Q: What kind of surface does this minibinder cover on its target, a bacterial peptidyl-prolyl cis-trans isomerase?

The target sequence is MRLLTAVVVLLGAYTSNVGAGFLEIEDLQVGEGIEVANGDQVTVHYTGWLIDGTKFDSSLDRGKPFTFELGARQVIQGWDRGVRGMQVGGIRKLTIPPELAYGDRAVGGGLIPANSTLVFEVKLLEITR

The 70-residue starting binder is DNEKDQKEILKLLRKLRKILKKGEDEKEAIKIFKKLKKMIKEAGPTLYLAGLQRIMEEHPELFKDHPNFQ

Folding the sequences together gives this model.
Amino acid sequence: MRLLTAVVVLLGAYTSNVGAGFLEIEDLQVGEGIEVANGDQVTVHYTGWLIDGTKFDSSLDRGKPFTFELGARQVIQGWDRGVRGMQVGGIRKLTIPPELAYGDRAVGGGLIPANSTLVFEVKLLEITR
Amino acid sequence: DNEKDQKEILKLLRKLRKILKKGEDEKEAIKIFKKLKKMIKEAGPTLYLAGLQRIMEEHPELFKDHPNFQ
């Protein structure tokens, strides 16, 4: 009975997540040290592309890192979910469906069209706890 | 400098969420929202626009007369 109940709960949570669209997370390089958790201040370099390969933004092109508080809804949801658990020096590729990004809104003066799937490479530089 | 601008944007995002969570001082919340929109447009990484969009979605009746970013 308890094993079946646990399995149903896990499958229910898994299928519910699947129904909302997929965040794909690929560790291109695993970092070291503590893992980023909700509430941490996070500093990264990133580059973002449309699914067709068009680059729309990069902190590297600005020469300045990007900082945010993880899990505080300060960035797109795909970042709050996708950066969690990274370690300093790590690099992740995030493929983010529009439901976890900007949805049906165009942003950046149309640079990111409505209903865009976004691809990011995110390098974790620093965790401030 | 960019680090100062990002710190101020993050502070104001946090303050805006706190005010709205308490349900008090809606006029101050709108004032902060407008300041954030201007600051992000002028100096901030566009990823912070998602933070404002998420606040607007959480409080649609308050922001229905304040259109989203483009």

A: It covers a hydrophobic pocket lined by the target's Y46, F66, I76 and W79, with Y102 nearby, and a polar rim that includes E69, R73, Q74, D80 and R105. Binder helix 3 lies over the pocket, while helix 1 follows the rim. All structures and outcomes here are computed, and only experiments could confirm them.

Q: With the start as the running best, what happens with R17E in helix 1 and Y48L in helix 3?

A: The mutant underperforms badly in silico. Binder R17 originally hydrogen-bonds to the backbone of target R73, despite their like charges, while binder Y48 rests against target F66 and bonds to the T67 backbone. The mutant cannot be placed reliably, and either swap could be responsible.

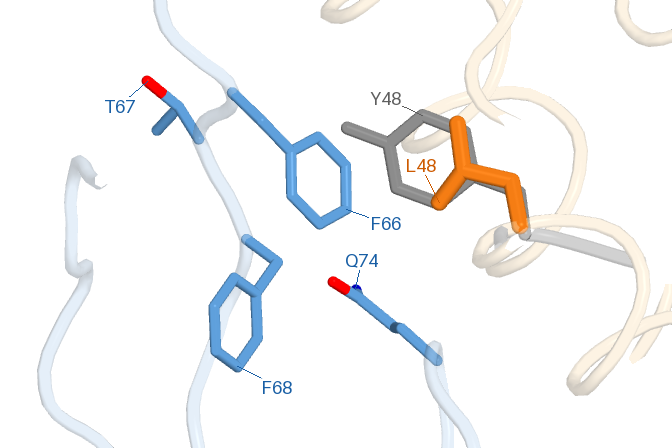
Y48L near target F66, T67, F68 and Q74, with the old side chain gray, the new one orange and target residues blue. Dashes in these pictures mark polar contacts in a single prediction; a bond that most other predictions lack is treated as absent in the text.

Q: And R17E paired with L47E in helix 3?

A: A far weaker binder is expected. Binder L47 sits among target Y46, F66, I76 and W79, whereas the mutant has no dependable placement. Burying a charge in that oily pocket is probably costly, though R17E may contribute.

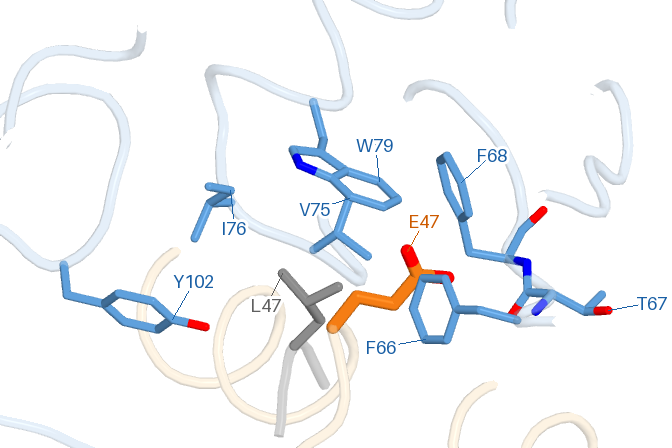
L47E laid onto the earlier pose, near target F66, I76 and W79.

Q: What about N68Y and Q70M in the binder's tail?

A: In silico, this is about level with the start, which remains the running best. Both original residues only graze the target loop around R105, and neither replacement keeps a steady contact, so little seems to be at stake.

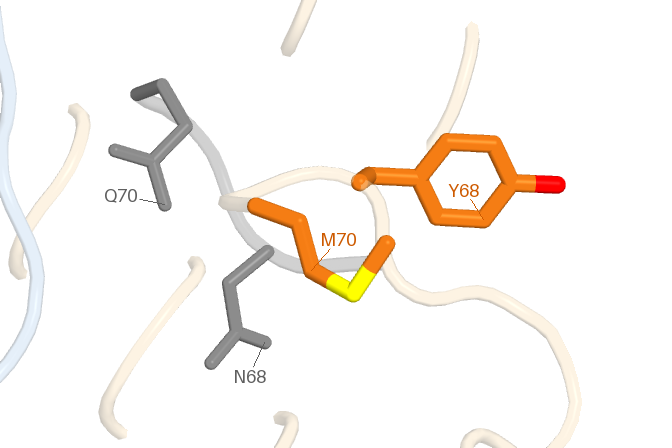
N68Y and Q70M, with the old binder laid onto the new pose.

Q: Suppose N68Y comes with T46Y in helix 3?

A: Predicted binding is essentially unchanged, and neither swap is kept. Binder T46 only brushes target D57 and Y102. The tyrosine replacing it reaches target D57, V107, G108 and L111, and its backbone bonds to Y102. However, binder A50 loses contact with Y102, and binder Y68 holds nothing steadily. More contact need not mean a better design.

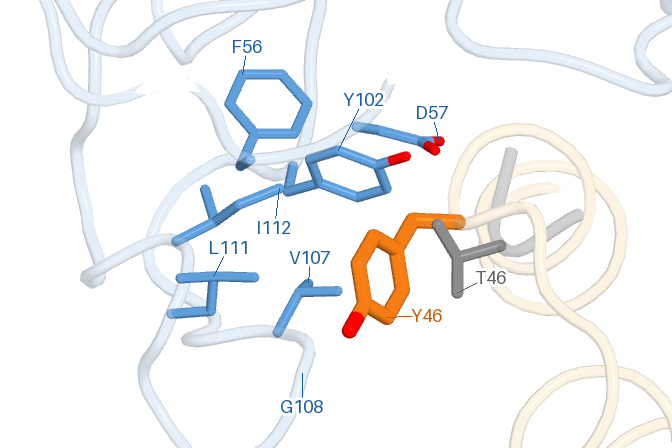
T46Y among target D57, Y102, V107 and L111.

Q: How do Q6I in helix 1 and A50W in helix 3 fare?

A: They underperform by a wide margin in silico. Binder Q6 hydrogen-bonds to the target backbone at P65 and T67, and binder A50 fits against target V75, I76 and Y102. No reliable complex emerges afterward. Isoleucine's side chain cannot make those bonds, and tryptophan may be too bulky.

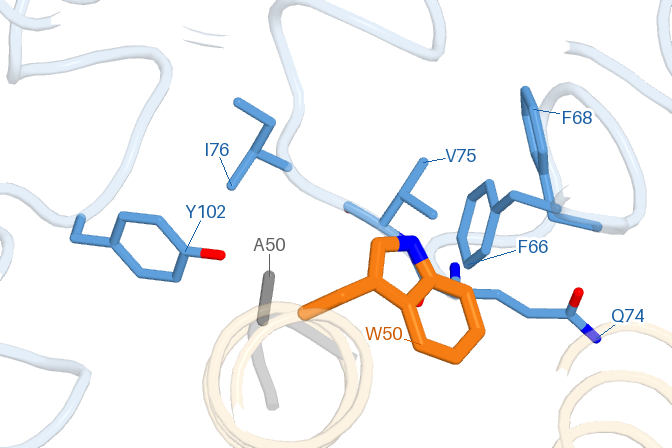
A50W laid onto the earlier pose, near target V75, I76 and Y102.

Q: What does N2Y do alone, at the beginning of helix 1?

A: It is expected to make a much weaker binder. Binder N2 leans on target K64, and with tyrosine the binder's position becomes uncertain. That modest contact does not explain so large a drop.

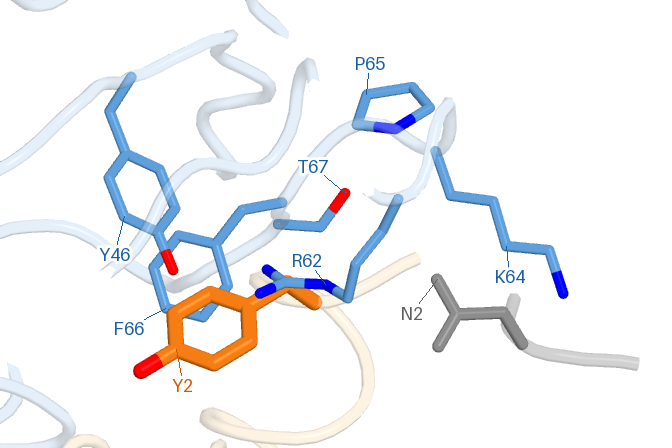
N2Y laid onto the earlier pose, near target R62, K64 and P65.

Q: And Q6S with R14H, both in helix 1?

A: This pair strongly underperforms in silico. The start has Q6's bonds to the target backbone and a salt bridge from binder R14 to target E69, while the mutant's arrangement is unresolved. Serine may be too short, and mostly neutral histidine is a poor partner for glutamate.

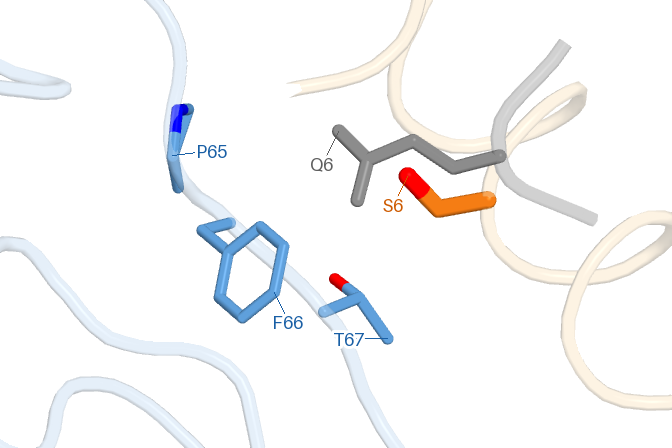
Q6S beside target P65, F66 and T67.

Q: What if R54D reverses a charge in helix 3?

A: The mutant is expected to be a weaker binder. Binder R54 lies along target R73 and Q77, bonds to the V75 backbone and forms a salt bridge with D80. Aspartate pairs with R73 instead, and binder E57 gains a bridge to target R105. Those attractions apparently fail to replace the long arginine's network.

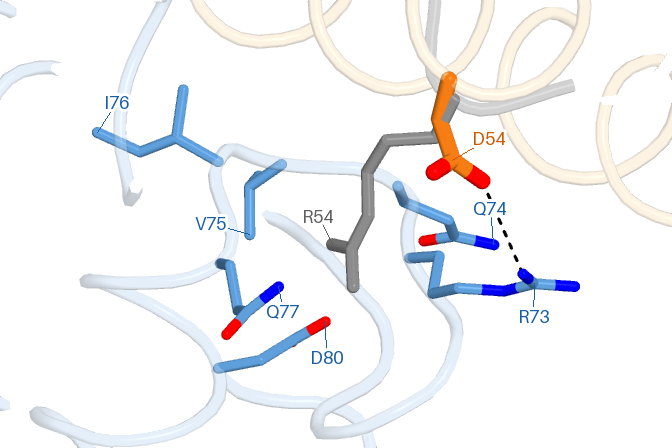
R54D near target R73, V75, Q77 and D80.

Q: How about L13F in helix 1?

A: It outperforms the start in silico and becomes the running best. Both side chains rest on target Q74, but the flat ring may cover the glutamine more fully. Elsewhere, binder L10 picks up target Q41, and binder R17 gives up its bond to the target R73 backbone.

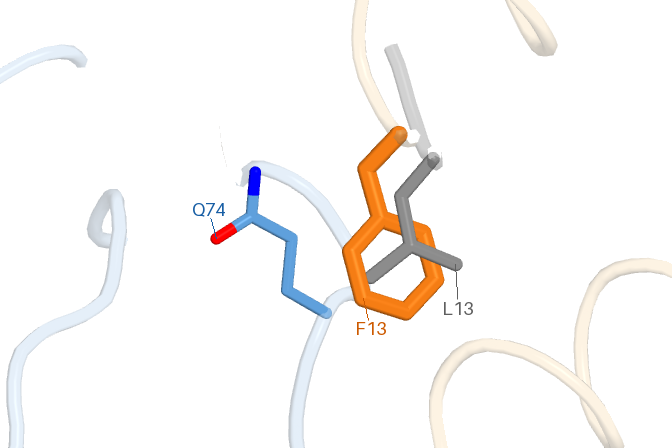
L13F beside target Q74.

Q: With F13 carried forward, what do E58I in helix 3 and Q70R in the tail do?

A: Together they underperform heavily in silico. Binder E58's salt bridge to target R73 gives way to simple packing by isoleucine, and binder R17 loses touch with R73. Binder position 70 goes from marginal contact to nothing steady. The missing counter-charge is a plausible cause, though it is not isolated.

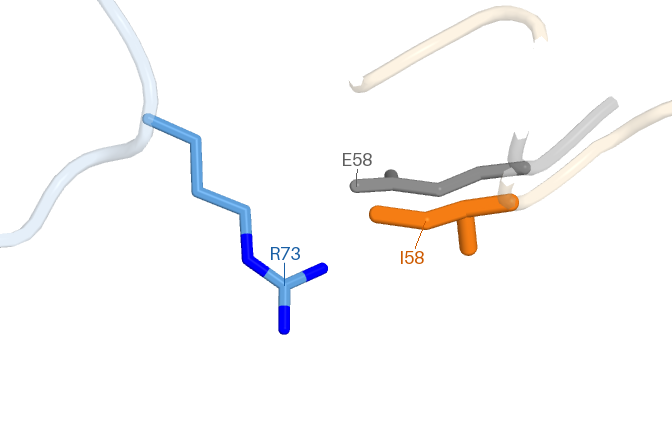
E58I beside target R73.

Q: What about F13N with R54L?

A: Expect a much weaker binder, with no trustworthy placement. The swaps remove both the ring against target Q74 and the arginine that bonds to target V75 and D80, so the blame cannot be divided.

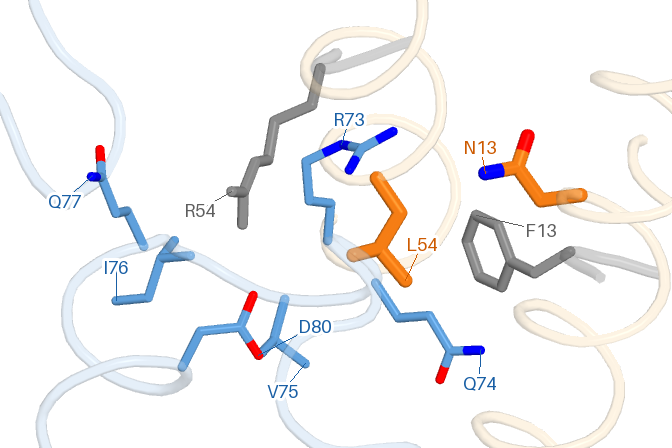
R54L and F13N laid onto the earlier pose, near target R73, Q74 and D80.

Q: And F13Y with R54V?

A: This mutant also underperforms sharply in silico. Binder Y13 preserves the contact with target Q74, but V54 reaches only target R73, losing V75, Q77 and D80. That points toward position 54 without clearing the tyrosine.

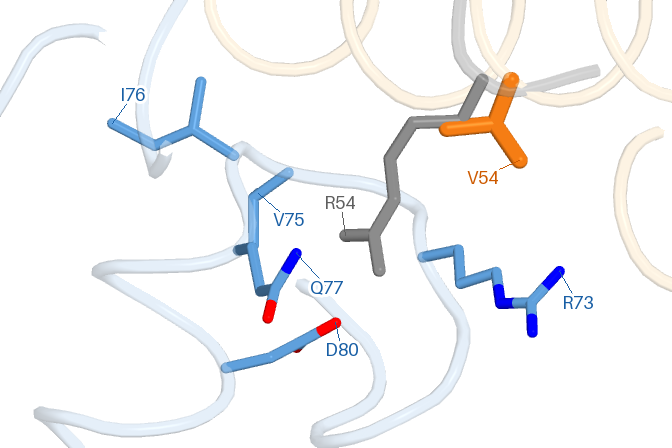
R54V near target R73, V75, Q77 and D80.

Q: What comes of R54K and E57R, both in helix 3?

A: The prediction is a far weaker binder, whose position is unclear. Lysine keeps R54's charge but lacks the branched group that may let it engage target V75 and D80 together. Binder E57 has no steady partner beforehand, though arginine there might be repelled by target R105.

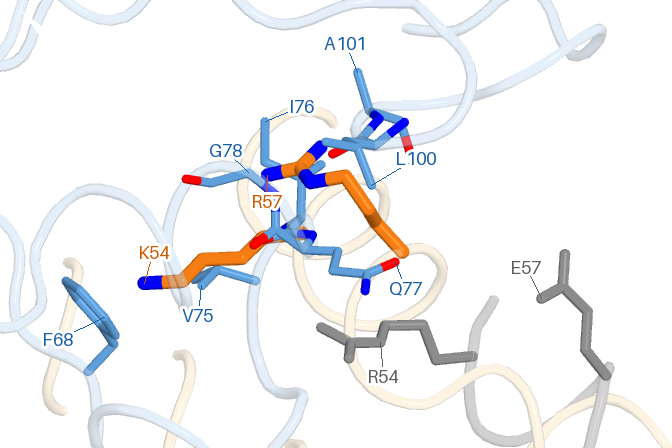
R54K and E57R laid onto the earlier pose, with target V75, I76 and Q77.

Q: How does T46M in helix 3 do with F69I in the tail?

A: It greatly underperforms in silico. In the running best, binder T46 touches target V107 and bonds through its backbone to Y102, while binder F69 skims target A106 and V107. The mutant cannot be positioned with confidence, and these contacts leave the cause open.

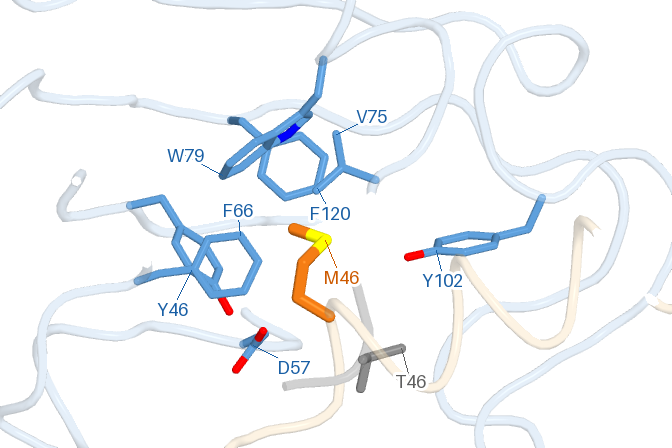
T46M near target D57, F66 and Y102.

Q: What about Q53I in helix 3 and P67S in the tail?

A: This is expected to be a stronger binder, and both swaps join the running best. Binder Q53 lies against target R105, and isoleucine keeps that contact while adding Y102. Binder L49 also gains target V107. Neither residue at binder position 67 has a steady contact, so added nonpolar packing is the likelier explanation, although serine could alter the tail's flexibility.

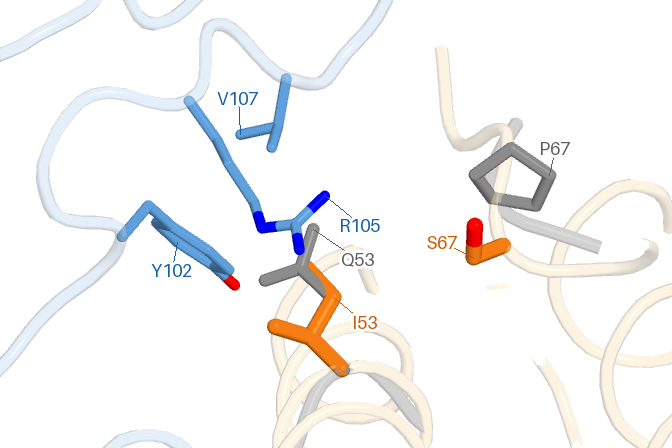
Q53I and P67S with target Y102, R105 and V107.

Q: On that background, what do Q6N and Y48L do?

A: They underperform in silico. The shorter binder N6 keeps the bond to target T67 but loses P65 and F66. Binder L48 still meets target F66 but no longer bonds to the T67 backbone. Both swaps thin the hydrogen bonding along this edge, which may account for the decline.

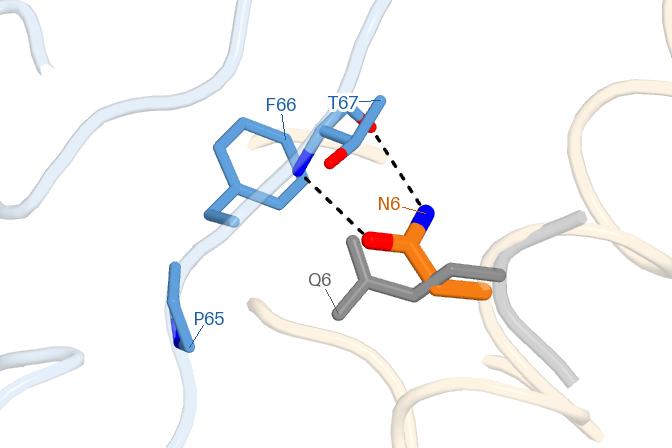
Q6N beside target P65, F66 and T67.

Q: And F13S with G51S in helix 3?

A: A much weaker binder is predicted. Serine at binder position 13 loses steady contact with target Q74. Binder G51 has a backbone-to-backbone hydrogen bond with Q74, whereas S51 presses against that residue and bonds to the target R73 backbone. The missing ring, crowding at a close approach, or both could matter.

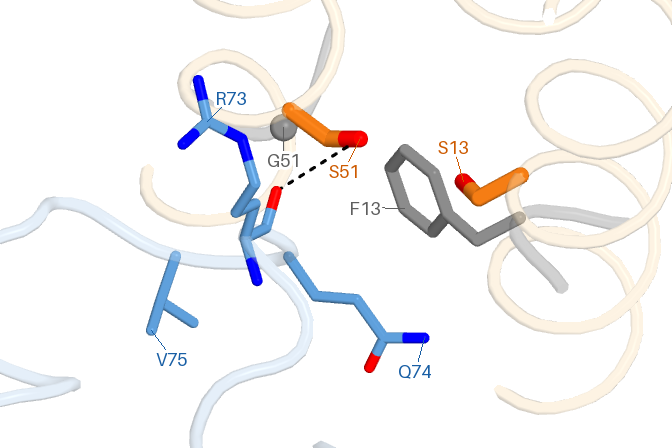
G51S and F13S near target R73, Q74 and V75.

Q: What happens when F13Q accompanies R54K?

A: In silico, the mutant underperforms severely. Binder Q13 still meets target Q74, but K54 merely grazes target R73, without arginine's links to V75, Q77 and D80. Positive charge alone seems insufficient, though losing the ring may also hurt.

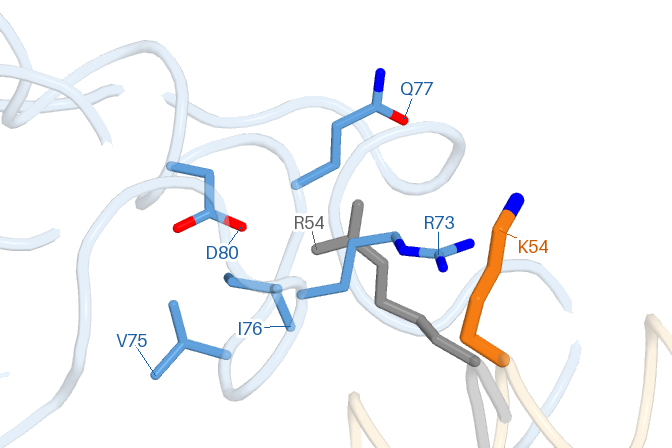
R54K near target R73, V75, Q77 and D80.

Q: How do A50G and M56S, both in helix 3, compare?

A: They outperform the running best in silico, and both are kept. Binder A50 nestles against target V75, I76 and Y102, which glycine only skims, and S56 lacks M56's faint contact with target R105. Meanwhile, the backbone of binder L47 bonds to target Y102, binder R54 reaches target I76, and binder R17 trades a bond to target A72 for a salt bridge with E69. Binder L10 loses target Q41 and F68. Smaller side chains may let the helix settle differently, but neither swap can take sole credit.

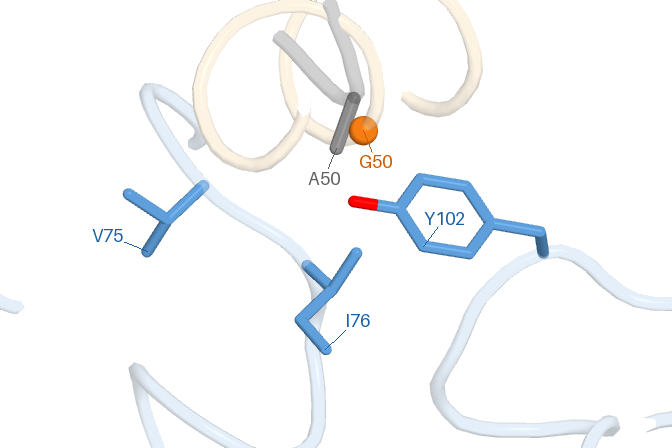
A50G beside target V75, I76 and Y102.

Q: Which design ranks highest overall?

A: The one carrying L13F, A50G, Q53I, M56S and P67S. It is expected to be a far stronger binder than the start, and its interface is predicted with confidence.

Its sequence is DNEKDQKEILKLFRKLRKILKKGEDEKEAIKIFKKLKKMIKEAGPTLYLGGLIRISEEHPELFKDHSNFQ

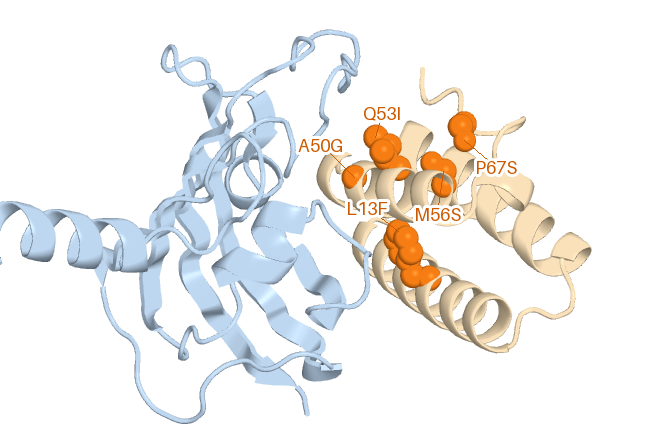
The final complex, with the target pale blue, the binder pale orange and side chains that differ from the start as orange spheres.

Q: So what does this target want from a binder?

A: The predictions favor a hydrophobic anchor surrounded by well-placed polar groups. Binder L47 fills the pocket, while Q6 and Y48 have the reach to hydrogen-bond to the target backbone at its edge. Arginine is favored at binder position 54, linking target V75 and D80, with an acidic residue at binder position 58 facing target R73.

They also favor phenylalanine at binder position 13, against target Q74. Isoleucine at 53 and glycine at 50 suit the binder's helix 3, though each is supported only alongside a partner swap, and glycine at 51 appears to allow close backbone contact.

The clearest things to avoid are R54D and N2Y, each unfavorable alone. Paired swaps also argue against other replacements for binder R54, even lysine, and against charge at 47, bulk at 50, a shorter or nonpolar side chain at 6, and loss of the acid at 58.